Q: The target is a CIP111-like protein from Pentapetalae: MASRASVELHTLIYFRNQPIDTEARIVKIRSNGFIVFVPKYGIEGPVYLTTRAEKGSGEWRVDEQQQKIIKMDNNSLSYSVLQAVRIHMEVVERQPNRPKLQLTLIT

The starting binder is a nanobody, numbered sequentially along its chain: QVQLVESGGGLVQAGGSLRLSCAASGFTVSSRNMYWYRQAPGKEREWVAAIYALDGSTEYADSVKGRFTISRDNAKNTVYLQMNSLKPEDTAVYYCYVFIGGPYWGQGTQVTVSA

Where does it sit?

A: The target's site spans strand residues, including R25, V27, F37, G42, I43, E44, Q67 and L82, loop residues P39, Y41 and V81, and helical V7, E8 and T11. All structures and outcomes here are computed, with no experimental check.

Q: What does Y97F/I100R do in CDR3? Y97 lies against target G42 and hydrogen-bonds to its backbone, while I100 grazes target R4.

A: This variant is predicted to bind worse, with no reliable placement. Losing the hydroxyl or putting arginine near arginine could hurt, but the two effects cannot be separated.

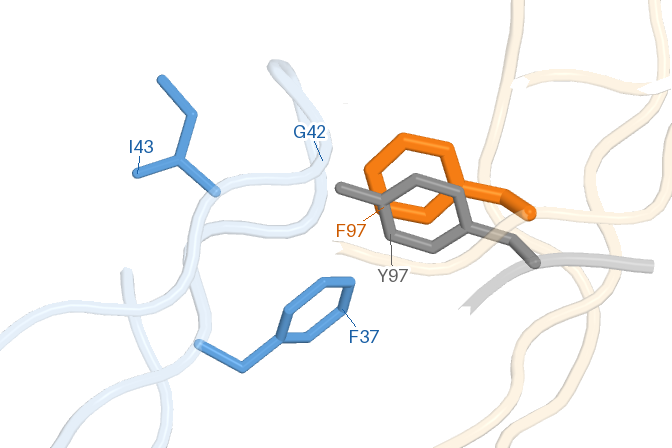
Y97F near target F37, G42 and I43, with the old side chain gray, the new one orange and target residues blue. Throughout, dashed lines are the polar contacts of just the one model drawn; only those that persist from model to model count as bonds in the text.

Q: And Y35D in CDR1? The tyrosine rests on target F37 and hydrogen-bonds to target E44.

A: It is predicted to impair binding, and the pose becomes uncertain. Aspartate's negative charge probably sits badly beside E44.

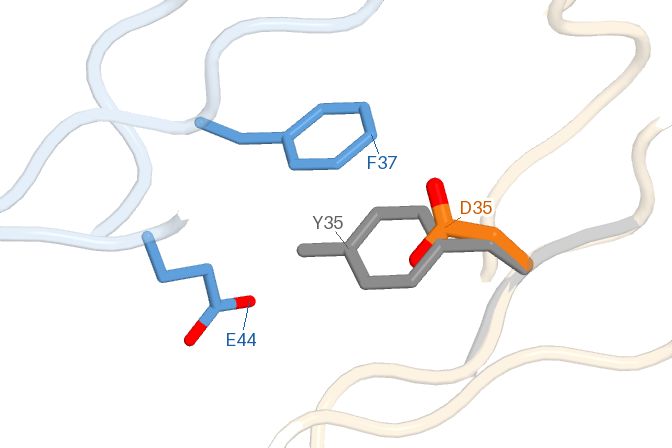
Y35D, overlaid on the earlier pose, with target F37 and E44.

Q: In CDR2, L54 touches target Q67. What about L54F?

A: The variant is predicted to bind better and becomes the baseline. Phenylalanine keeps Q67 and reaches target V81, so its broad ring probably covers more surface.

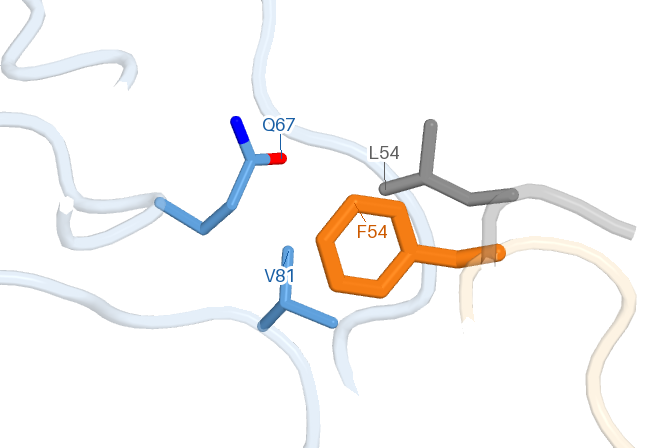
L54F with target Q67 and V81.

Q: P103 in CDR3 leans on target V7. How does P103Q fare?

A: It is predicted to improve binding and is carried forward. Glutamine hydrogen-bonds to the backbone of target Y41 and G42, which proline cannot do and which likely explains the gain.

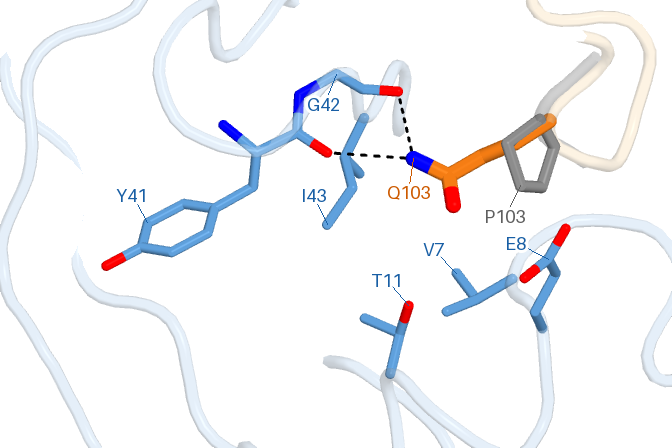
P103Q with target V7, E8, T11, Y41, G42 and I43.

Q: What about F99L, where the CDR3 ring lies against target I43 and E44?

A: Predicted binding is far worse, with no dependable pose. Leucine is also hydrophobic, but may be unable to replace the ring's flat face.

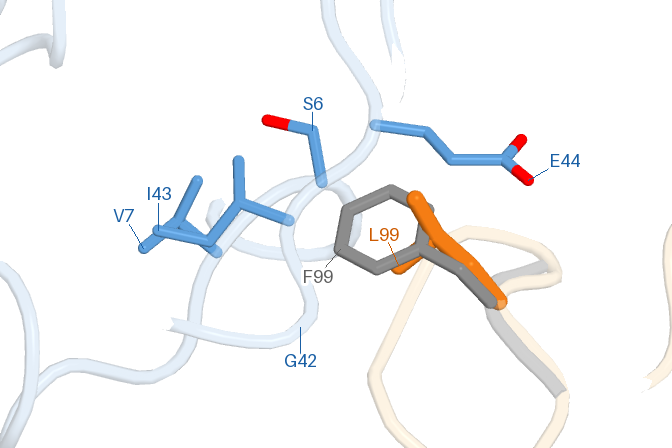
F99L, overlaid on the earlier pose, with target S6, V7, G42, I43 and E44.

Q: Y104 in CDR3 has no lasting target contact. Does Y104Q matter?

A: Predicted binding is about the same, so the baseline stays. Glutamine finds no stable partner either.

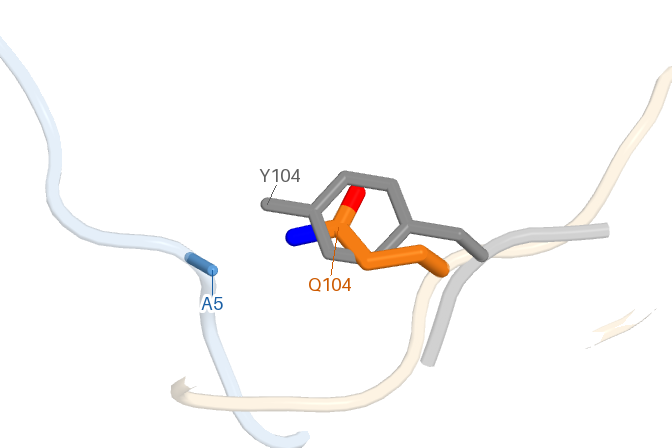
Y104Q with target A5.

Q: And F99G, removing the side chain that meets target I43 and E44?

A: It is predicted to bind far worse, and its placement is unclear. Glycine presumably leaves a gap and loosens the loop.

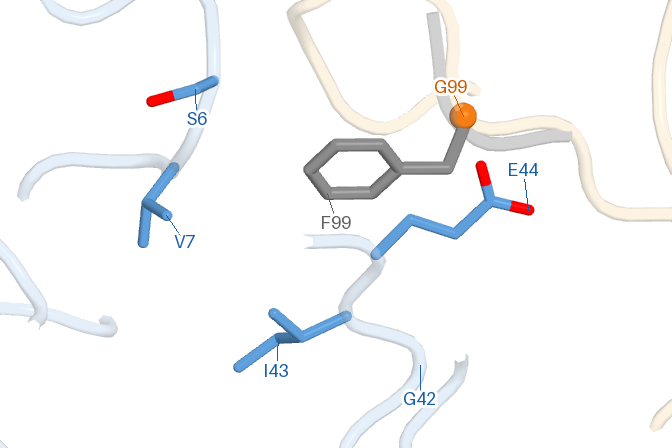
F99G, overlaid on the earlier pose, with target S6, V7, G42, I43 and E44.

Q: F54 touches target Q67 and V81. What does F54Y change?

A: Predicted binding is essentially unchanged, and phenylalanine stays. Tyrosine keeps Q67 but drops V81, suggesting that an aromatic ring matters more than that particular contact.

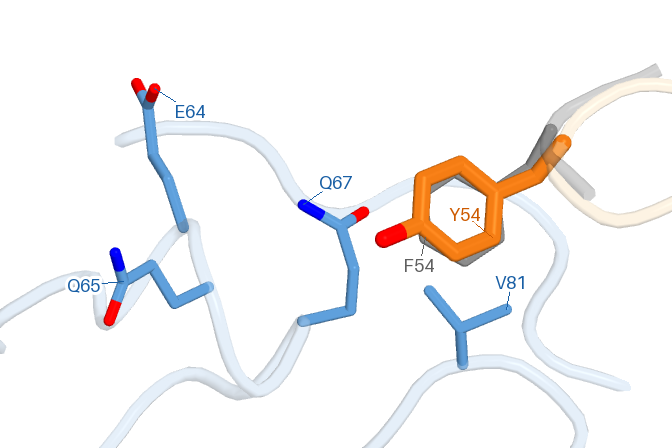
F54Y with target E64, Q65, Q67 and V81.

Q: How about S57Y in CDR2, where serine just brushes target L82?

A: This substitution is predicted to impair binding. Tyrosine does settle against L82, so the contacts do not explain the loss.

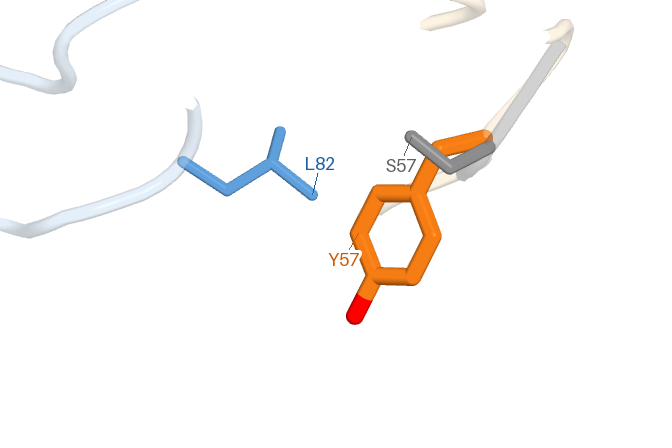
S57Y with target L82.

Q: What about F99Y/Q103V? F99 meets target I43 and E44, and Q103 hydrogen-bonds to the backbone of target Y41 and G42.

A: The pair is predicted to bind far worse, with no trustworthy pose. Valine cannot make those bonds, and the added hydroxyl may not fit at 99. Either could be responsible.

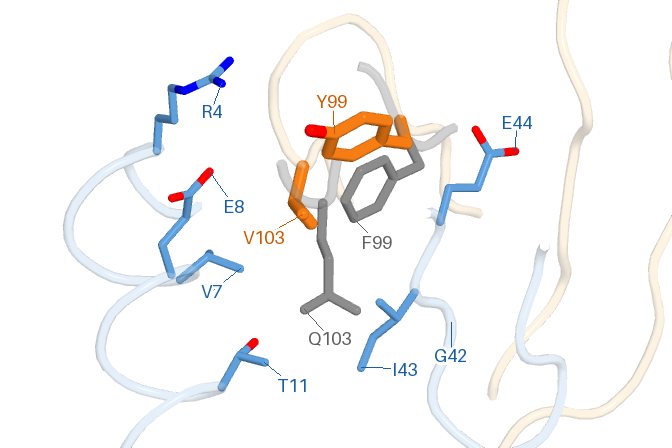
F99Y/Q103V with target R4, V7, E8, T11, G42, I43 and E44.

Q: And Y97W, replacing the tyrosine that touches and hydrogen-bonds to target G42?

A: It is predicted to impair binding greatly, leaving the pose unresolved. Tryptophan is bulkier and carries its donor elsewhere, probably a poor match for this close approach to the backbone.

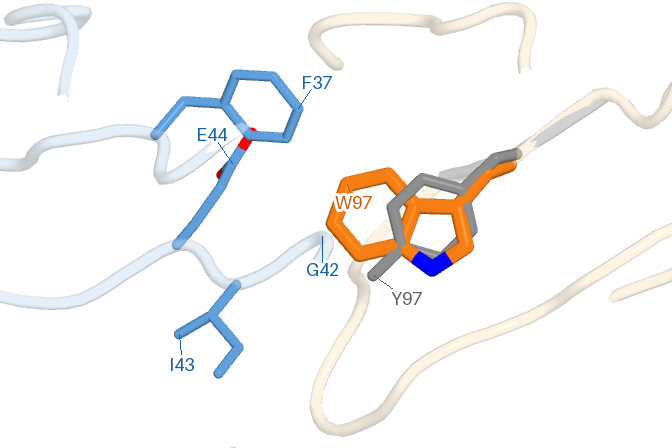
Y97W, overlaid on the earlier pose, with target F37, G42, I43 and E44.

Q: Y35 still contacts target F37 and E44. What does Y35R do?

A: The variant is predicted to bind far worse and has no convincing placement. Although arginine could in principle pair with E44, a long, charged side chain may be hard to bury here.

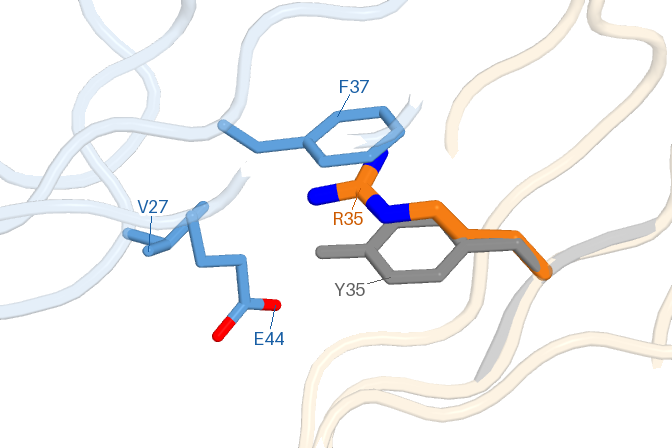
Y35R, overlaid on the earlier pose, with target V27, F37 and E44.

Q: What of Y52E/Y97K? Y52 in CDR2 covers target V27 and L82, and Y97 hydrogen-bonds to target G42.

A: Predicted binding is much worse, and no clear pose emerges. Glutamate likely suits the hydrophobic patch poorly, and lysine cannot mimic Y97, but their shares of the loss are unknown.

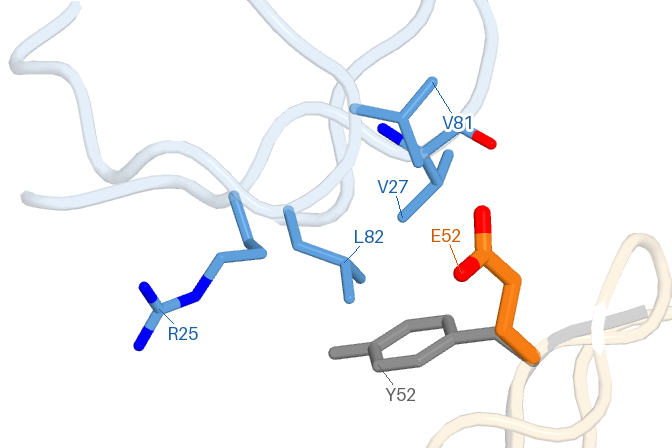
Y52E, overlaid on the earlier pose, with target R25, V27, V81 and L82.

Q: And F54K/E59Q in CDR2? F54 touches target Q67 and V81, while E59 forms a salt bridge with target R25.

A: Together they are predicted to bind worse. Lysine keeps only Q67, and glutamine still touches R25 but through a neutral hydrogen bond. Losing the ring, the charge pair or both may be the cause.

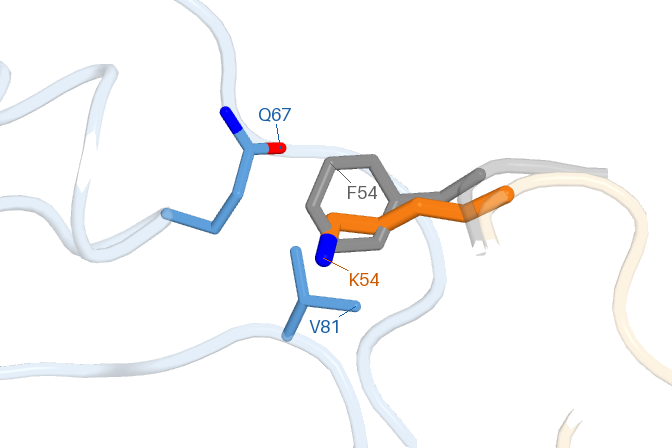
F54K with target Q67 and V81.

Q: What about Y35S, again replacing the tyrosine against target F37 and E44?

A: It is predicted to bind better and becomes the baseline. Serine only grazes target F37, the bond from 35 to E44 disappears, and binder Y37 also loses contact with target F37. These losses do not explain a gain. Given the aspartate and arginine results, the position may prefer something small and uncharged.

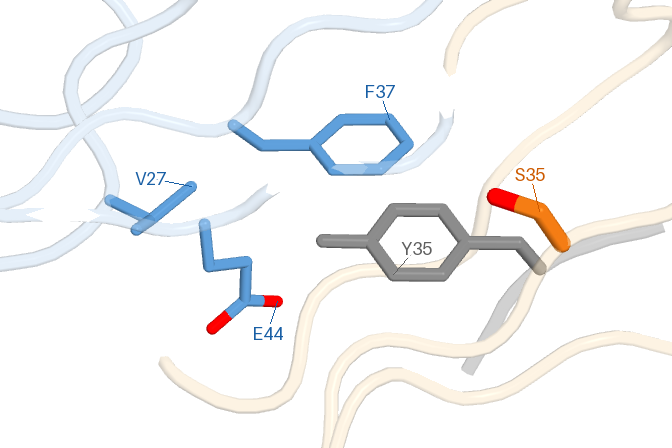
Y35S with target V27, F37 and E44.

Q: How does D55N/Y104Q fare? D55 in CDR2 skims target L82, and Y104 has no persistent contact.

A: The pair is predicted to improve binding and is kept. Neither position's contacts change, but binder F54 now also reaches L82. Y104Q alone was neutral on an earlier baseline, which hints that removing the charge beside L82 helps, though D55N is never tested alone.

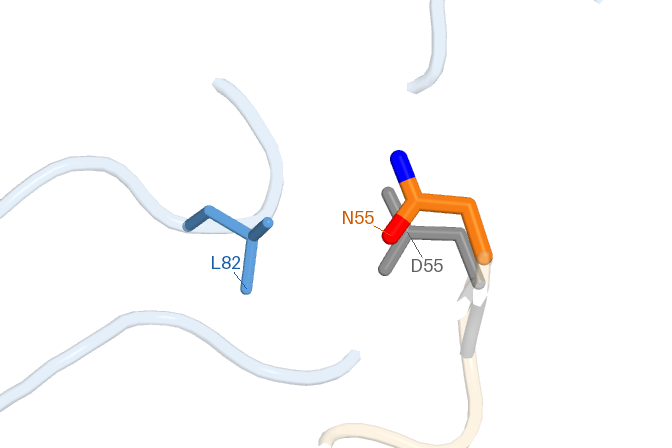
D55N with target L82.

Q: Which design comes out best overall?

A: The one carrying Y35S/L54F/D55N/P103Q/Y104Q, predicted to bind far better than the start, with a confidently modelled interface: QVQLVESGGGLVQAGGSLRLSCAASGFTVSSRNMSWYRQAPGKEREWVAAIYAFNGSTEYADSVKGRFTISRDNAKNTVYLQMNSLKPEDTAVYYCYVFIGGQQWGQGTQVTVSA

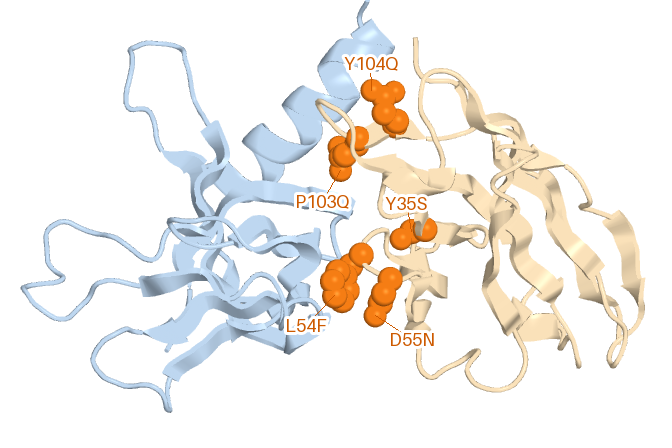
The final complex, with the target pale blue, the binder pale orange and side chains that differ from the start as orange spheres.

Q: What does this target want from a binder?

A: The predictions favor a CDR3 with phenylalanine at 99 against target I43 and E44, and tyrosine at 97 bonding to the backbone of target G42. They favor glutamine at 103, which in the final model touches target V7 and hydrogen-bonds to target T11 and the Y41 backbone.

In CDR2, they favor an aromatic at 54, near target Q67, V81 and L82. Binder Y52 over target V27 and L82, and binder E59 paired with target R25, look worth keeping, though each changes only alongside another substitution. Binder N33, Y37 and W47 are never varied. N33 hydrogen-bonds to target E44, Y37 to the backbone of target P39 and G42, and W47 rests on target F37 and P39.

Elsewhere on the binder, the predictions favor small, neutral serine at 35 and possibly asparagine at 55. They argue against charge at 35, tyrosine at 57, and replacing Y97 or F99, even with similar side chains.